# A nanobody interface with a pyridoxamine 5'-phosphate oxidase family protein

A protein surface rich in amides, charged side chains and exposed backbone is already well solvated by water, so a binder must replace whatever hydrogen bonds it displaces. This site on a pyridoxamine 5'-phosphate oxidase family protein from Pseudomonadota poses that problem, with a few nonpolar groups scattered among the polar ones. All structures here, and all gains, losses and neutral outcomes, are computed rather than measured.

Target sequence: MAKLTSQALEAWNNHDERMVLTTTSQDNAPNSIWVICAKLINDDQFVIANNAFSKTLQNINLGSRGSLLYIAPERESYQVKGTLEYHTDGPIYDDMKIWLDPKFPGKGALVLNIEEVYYGAEQVV

Starting nanobody: QVQLVESGGGLVQAGDSLRLSCAASGRSIRNKEMGWFRQALGKEREFVAVITWFLDDTYYTDSVKGRFTISRDNAKNTVYLQMNSLKPEDTAVYYCARAAGYGINPRNPNGGYVYWGQGTQVTVSS

Co-folded model of the target and the binder:
């Protein structure tokens, strides 16, 4: 499991509110959604709250890998790619329900395990 | 690198007012969750006030409602805590904090706040 670089982490700590999560169907059709509620754990996993997944959840349940795109001011754009795990109970889900603002439904916790990190077009991890 | 520096603390009498400032550098506080927390001697750090990323909505711990006001000035990159009608129970080190993410529980000091100031002491004598 890979970790963010110092630069990617600093950008993460300062990212804009909306990020893009992309998954693919079994026919390789991409589906991109805006996500807001996410937390980085141990610099190697993102946990993204499922507040309103639809086709994204279908893709996850069929084994899609994931891509998370985030940006900090001054165009510091990062893409993180990796494997996805989805939890509706257990320790990861319970922890998400603690850090997530209770006004959000938090129907499940999507884990993105970091494998590759890109700064724009350059692979840095 | 974000740095937060609190100022405006001091020794005051019960009933007095103080205004704390938290000057941020390195990155803007615009549209970020910014909070004030406090830690009294021998106690755990507790939530005091937050100004949220969404519409600058504000929330306060019950014991300070009506007496404390959090605000921000984006042009000065500064967060304030106006503390009126101070009580001895308000004695603590006050910390400013800034969140990394969004949609976090703003009342949880251990949830999403990644940048913290050094703290400023407020002492309220009877």
């Amino acid at each position: 499991m890979a970790k963010l670089t110092s630069q990617a982490l600093e950008a993460w700590n300062n990212h804009d509110e909306r990020m893009v999560l992309t998954t693919t169907s079994q026919d390789n059709a991409p589906n991109s959604i805006w996500v807001i509620c996410a937390k980085l754990i141990n610099d190697d996993q993102f946990v993204i709250a499922n507040n309103a997944f639809s086709k994204t959840l279908q893709n996850i349940n069929l084994g899609s890998r994931g891509s998370l795109l985030y940006i900090a001011p001054e165009r510091e754009s990062y893409q993180v790619k990796g494997t996805l795990e989805y939890h509706t109970d257990g320790p990861i889900y319970d922890d998400m329900k603690i850090w997530l603002d209770p006004k959000f439904p938090g129907k499940g916790a999507l884990v993105l395990n970091i494998e590759e990190v890109y700064y724009g077009a350059e692979q840095v991890v | 690198q974000v740095q937060l520096v609190e100022s405006g603390g001091g020794l005051v009498q019960a009933g007095d007012s103080l205004r704390l400032s938290c000057a941020a550098s390195g990155r803007s506080i615009r549209n970020k969750e910014m909070g004030w927390f406090r830690q009294a001697l021998g106690k755990e750090r507790e939530f005091v006030a937050v100004i949220t990323w969404f519409l600058d909505d504000t929330y306060y711990t019950d014991s300070v409602k009506g007496r404390f006001t959090i605000s921000r000035d984006n042009a000065k990159n500064t967060v304030y805590l106006q503390m009126n009608s101070l009580k001895p129970e308000d004695t603590a080190v006050y910390y400013c904090a800034r969140a990394a993410g969004y949609g976090i529980n703003p009342r949880n000091p251990n949830g999403g706040y990644v940048y913290w100031g050094q703290g400023t002491q407020v002492t309220v004598s009877s």

Numbering is sequential along each chain, without an antibody scheme. Edited positions always belong to the nanobody, and each round is compared with the baseline, the best design so far.

## CDR3 and CDR1 along the target surface

Round 1 changes G to Q at position 111 in CDR3 and leaves predicted binding about the same. The glycine backbone hydrogen-bonds to target K39, whereas glutamine bonds to that lysine and also rests against target W99, as binder I104 now does. The extra contact brings no evident benefit, and glycine stays.

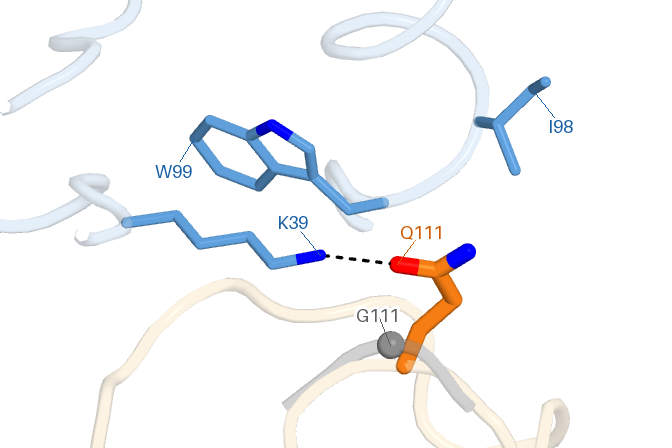
G to Q at position 111 near target K39, I98 and W99, with the old side chain gray, the new one orange and target residues blue. Here and below, any dashes link polar atoms that lie close in one sampled model; the description keeps to bonds found in a majority of the models.

Round 2, I to F at position 104 in CDR3, is predicted to improve binding. Isoleucine only grazes target W99, L100 and D101, while phenylalanine lies against target K39 and W99. A flat ring plausibly suits the indole and the lysine's hydrocarbon stem. Although binder R98 loses its bond to the target N13 backbone, this design becomes the baseline.

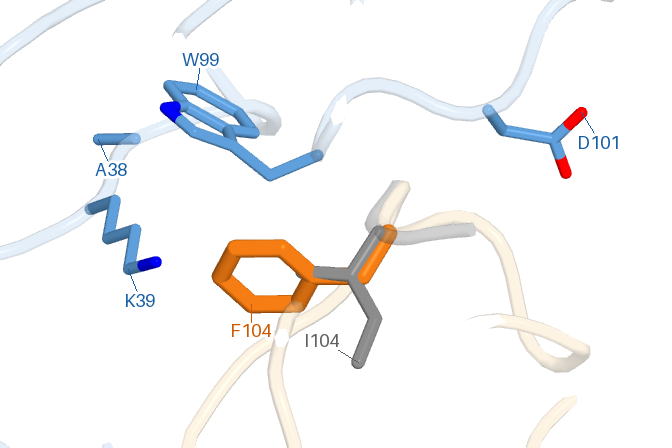
I to F at position 104, with target A38, K39, W99 and D101.

Round 3 changes A to N at position 100 in CDR3, with no appreciable predicted effect. Asparagine keeps alanine's contact with target N13 and adds hydrogen bonds to N13 and, through backbone, to target H15. Binder V114 loses touch with N13, possibly offsetting these additions, and alanine is retained.

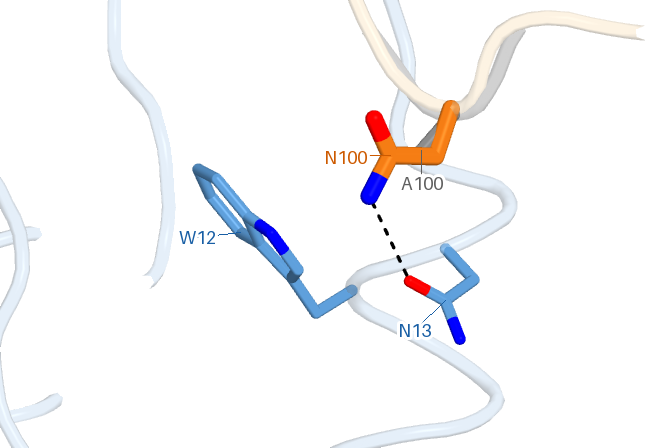
A to N at position 100, with target W12 and N13.

Round 4 combines K to Y at position 32 in CDR1 with F to G at position 104, for a large predicted loss. Lysine bonds to the backbone of target N14 and H15; tyrosine engages only N14. Glycine gives up the ring's contact with target K39 and W99, and binder G111 loses its bond to K39. Either edit could be responsible, and neither is kept.

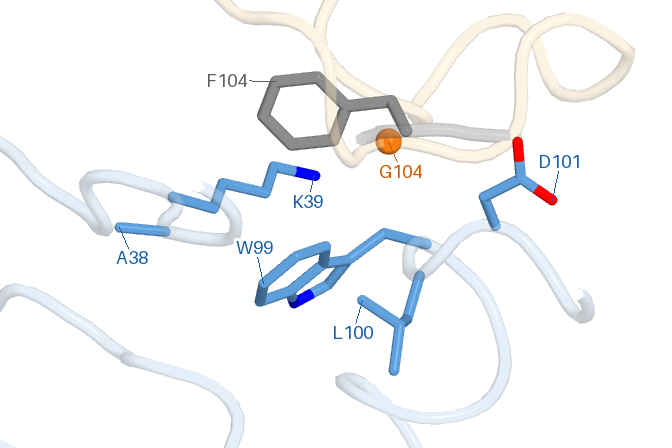
F to G at position 104, with target A38, K39, W99, L100 and D101.

Round 5, G to Y at position 103 in CDR3, is predicted to be neutral. The backbone bond to target D101 persists, while tyrosine hydrogen-bonds to target E17 and contacts target I36, C37 and F104. There is evidently room for a ring, but filling it earns nothing, so glycine remains.

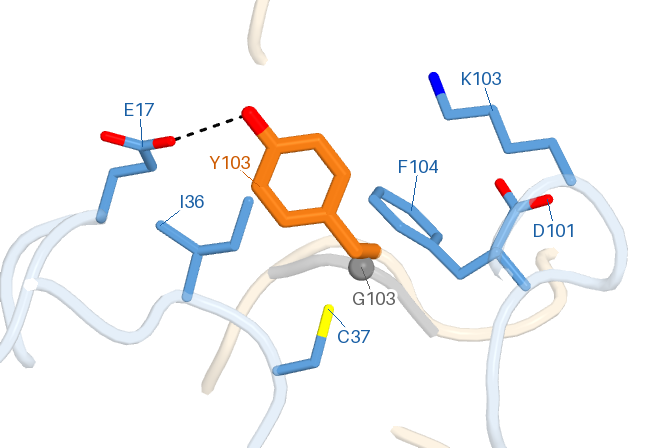
G to Y at position 103, with target E17, I36, C37, D101, K103 and F104.

## CDR3 and the target's asparagine pair

Round 6 pairs G to H at position 103 with Y to L at position 115, also in CDR3, and is predicted to impair binding. Histidine reproduces the contacts of tyrosine at 103. Leucine, however, loses Y115's contact with target N13 and its hydrogen bond to target N14. That is the likelier cause, though it is not isolated, and the baseline stands.

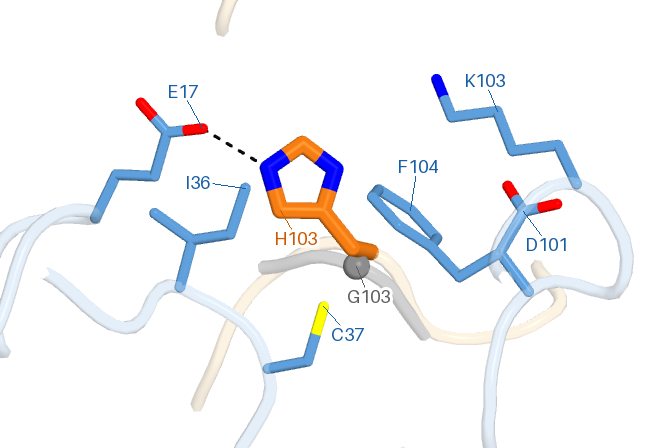
G to H at position 103, with target E17, I36, C37, D101, K103 and F104.

In round 7, Y to F at position 115 is predicted to strengthen binding. The ring still lies against target N13, but the bond to target N14 disappears. Binder R98 regains its bond to the N13 backbone, while binder N110 and V114 lose contact with target K39 and N13, respectively. The ring thus appears to matter more than the hydroxyl, and this becomes the baseline.

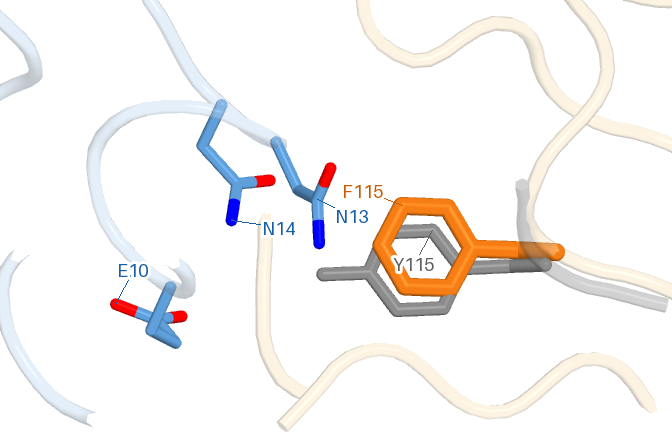
Y to F at position 115, with target E10, N13 and N14.

Round 8 makes R to N at position 98 in CDR3 and F to Y at position 115, which are predicted to diminish binding sharply. Arginine bonds to target N14 and the N13 backbone, whereas the shorter asparagine holds neither. The restored tyrosine touches N13 without recovering its bond to N14. Both edits are dropped.

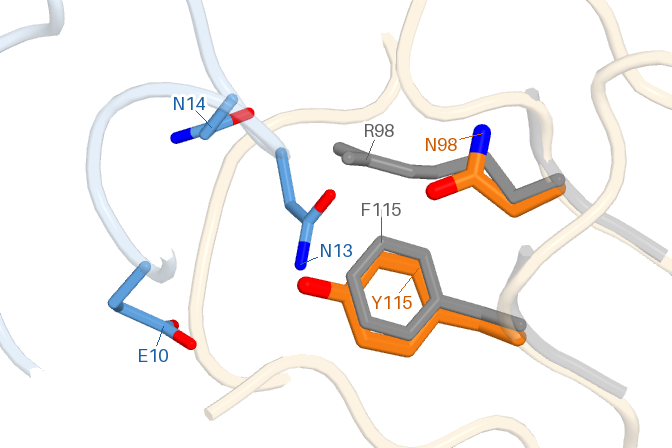
R to N at position 98 and F to Y at position 115, with target E10, N13 and N14.

Round 9, A to L at position 100 with F to I at position 104, gives a large predicted loss and is discarded. The complex cannot be modelled reliably, so new contacts are unknown. Leucine might crowd target N13, where alanine fits, and the reversion removes the ring beside target W99, but their shares cannot be separated.

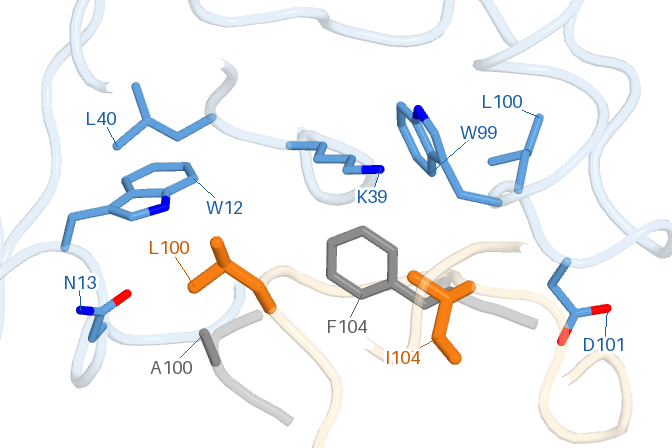
A to L at position 100 and F to I at position 104, with target W12, N13, K39, L40, W99, L100 and D101.

Round 10 changes R to Y at position 98 and is predicted to weaken binding greatly. No dependable arrangement of the complex emerges. A rigid phenol probably cannot replace the flexible, positively charged donor that bonds to target N13 and N14, and arginine stays.

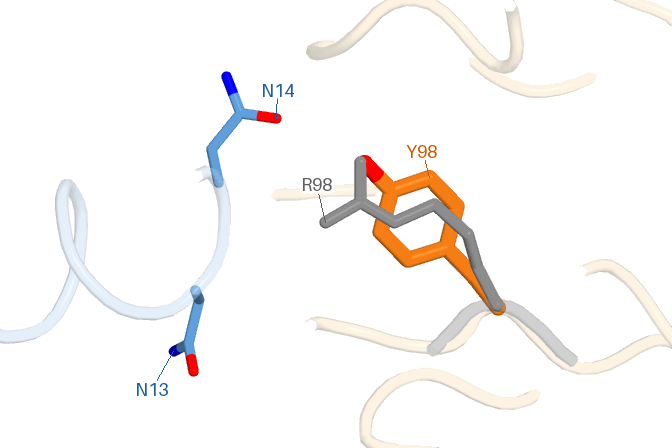
R to Y at position 98, with target N13 and N14.

Round 11 joins R to L at position 98 with F to W at position 104, and the predicted loss is severe. The binder's placement is again uncertain. Leucine's side chain cannot hydrogen-bond to target N13 or N14, which may suffice as an explanation, so the fit of tryptophan remains unresolved. Neither edit is adopted.

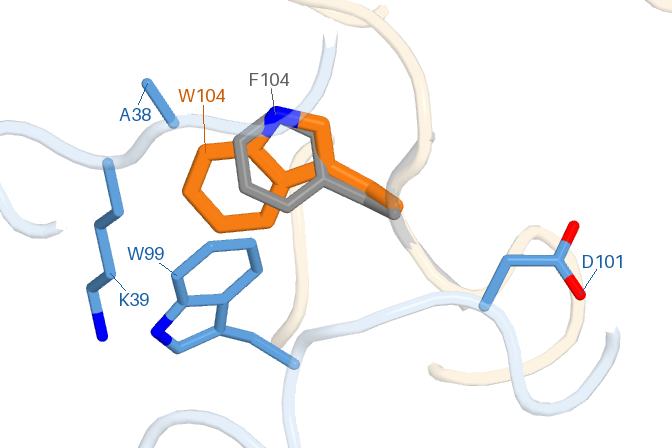
F to W at position 104, with target A38, K39, W99 and D101.

## The CDR3 tip and its flanks

Round 12, Y to H at position 102 in CDR3, is predicted to impair binding. Tyrosine spans target loop residues H15, D16 and E17, while histidine misses D16. The smaller ring seems to cover this loop less well, and tyrosine is kept.

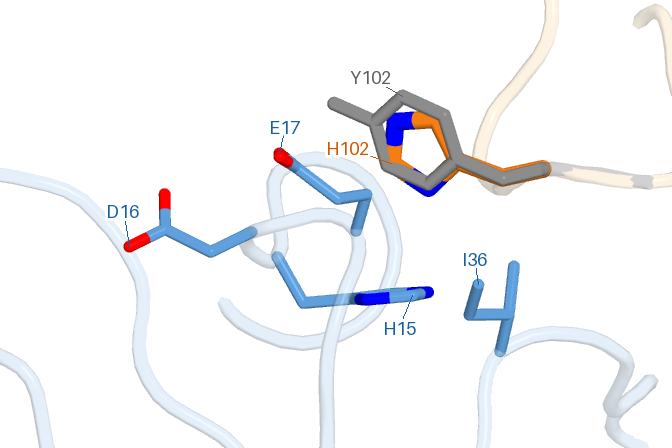
Y to H at position 102, with target H15, D16, E17 and I36.

Round 13 makes F to G at position 104 alone, and a large predicted loss follows. Glycine merely brushes target W99, L100 and D101, with no ring to set against target K39 and W99. This edit could therefore account for round 4 by itself. Phenylalanine stays.

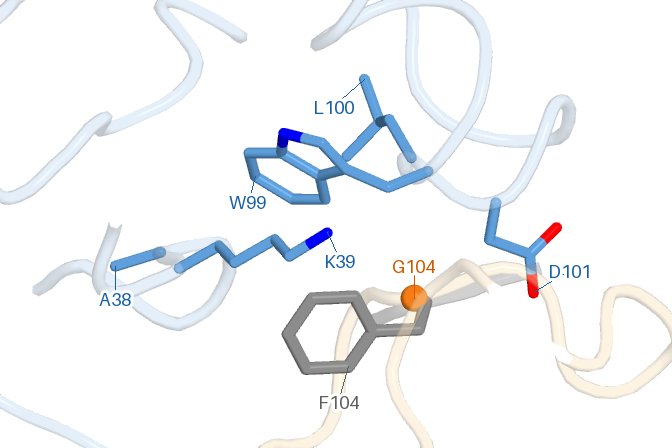
F to G at position 104, with target A38, K39, W99, L100 and D101.

Round 14 isolates R to N at position 98, which is predicted to diminish binding markedly. The bonds to target N13 and N14 vanish, as do the salt bridges from binder R27 in CDR1 to target E10 and E76. The retained R98 may thus help position neighboring loops.

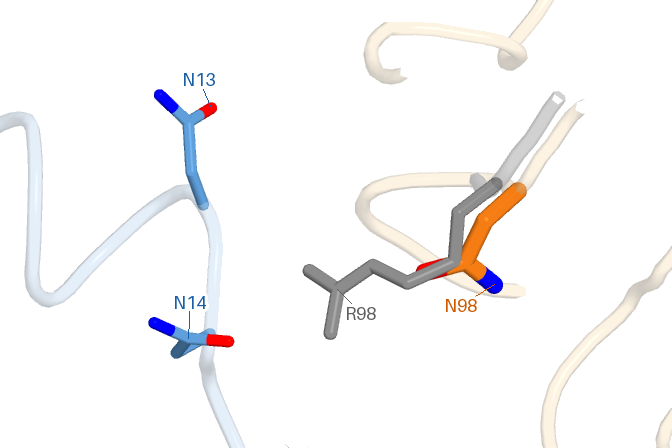
R to N at position 98, with target N13 and N14.

In round 15, G to K at position 103 is predicted to weaken binding greatly and is rejected. Lysine keeps the backbone bond to target D101 and touches target I36, C37 and F104, but lacks the bond that tyrosine and histidine make to target E17. An unpaired charge among nonpolar groups may be the cost, since bulk alone is tolerated.

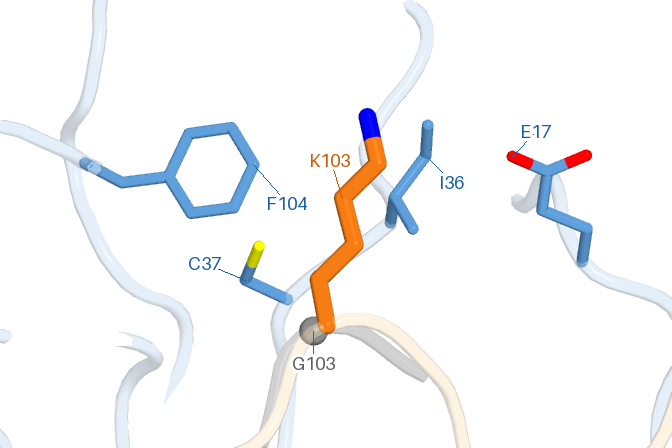
G to K at position 103, with target E17, I36, C37 and F104.

## CDR1 together with CDR3

Round 16 combines K to H at position 32 with N to S at position 105 in CDR3, for a predicted loss. Histidine touches target N14 but forfeits lysine's bonds to the N14 and H15 backbone. Serine preserves the backbone bond to target W99 but loses contact with target P102. Binder W53 gains contact with target I36, apparently too little to compensate. Neither edit is singled out or kept.

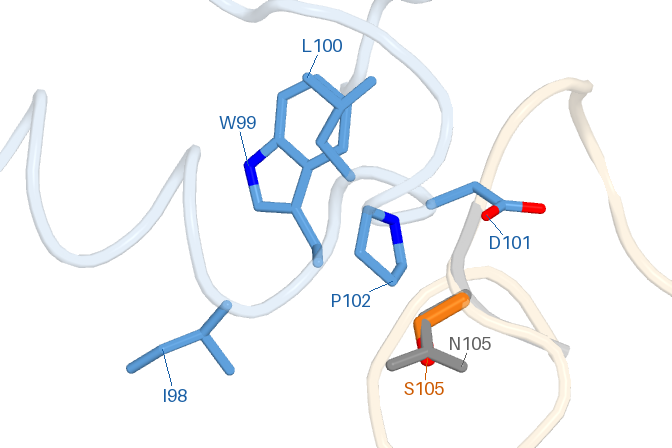
N to S at position 105, with target I98, W99, L100, D101 and P102.

Round 17 makes E to Q at position 33 in CDR1 and A to N at position 100, which together are predicted to boost binding. Asparagine adds a hydrogen bond to target N13, while neither residue at 33 contacts the target steadily. Removing a negative charge might help near this acidic surface. However, N100 alone is neutral on an earlier baseline and Q33 is untested alone, so the credit belongs to the pair, which is carried forward.

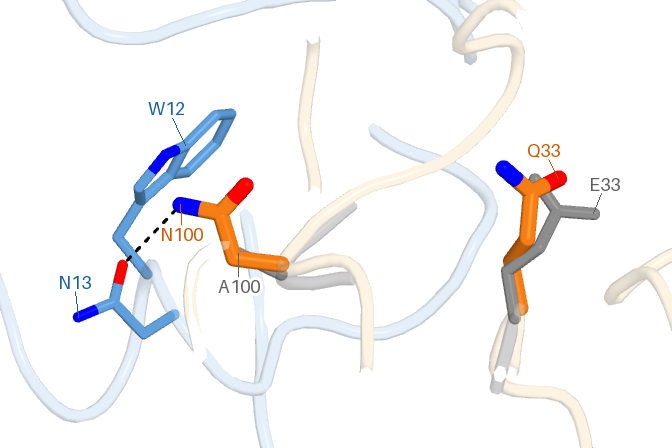
E to Q at position 33 and A to N at position 100, with target W12 and N13.

## The assembled interface

The round 17 design is the best overall, carrying Q33, N100, F104 and F115. It is predicted to bind far better than the start, and its interface is confidently modelled.

Final nanobody: QVQLVESGGGLVQAGDSLRLSCAASGRSIRNKQMGWFRQALGKEREFVAVITWFLDDTYYTDSVKGRFTISRDNAKNTVYLQMNSLKPEDTAVYYCARANGYGFNPRNPNGGYVFWGQGTQVTVSS

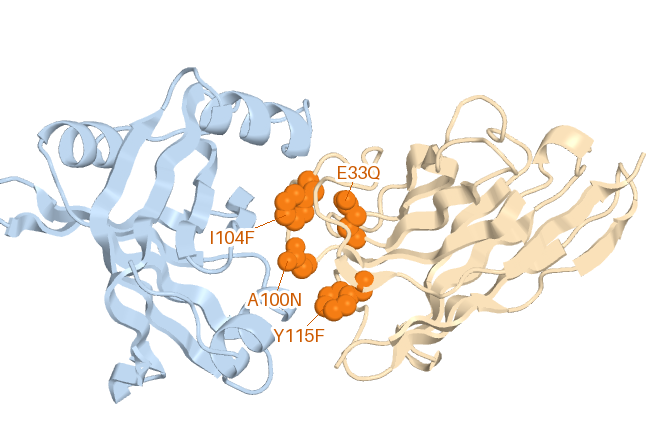
The final complex, with the target pale blue, the binder pale orange and side chains that differ from the start as orange spheres.

The predictions favor a binder anchored by R98, whose long side chain bonds to target N13 and N14, and by aromatic rings: F104 against target K39 and W99, Y102 across target H15 to E17, and F115 against target N13. Binder N100 with Q33 is favored as a pair. Binder R27, K32 and N105 supply supporting salt bridges and backbone bonds, although none is edited alone.

The predictions disfavor replacing R98, stripping the ring from position 104, shrinking Y102 to histidine or placing lysine at 103. Glycine suffices at 103 and 111, where added contacts bring no predicted gain.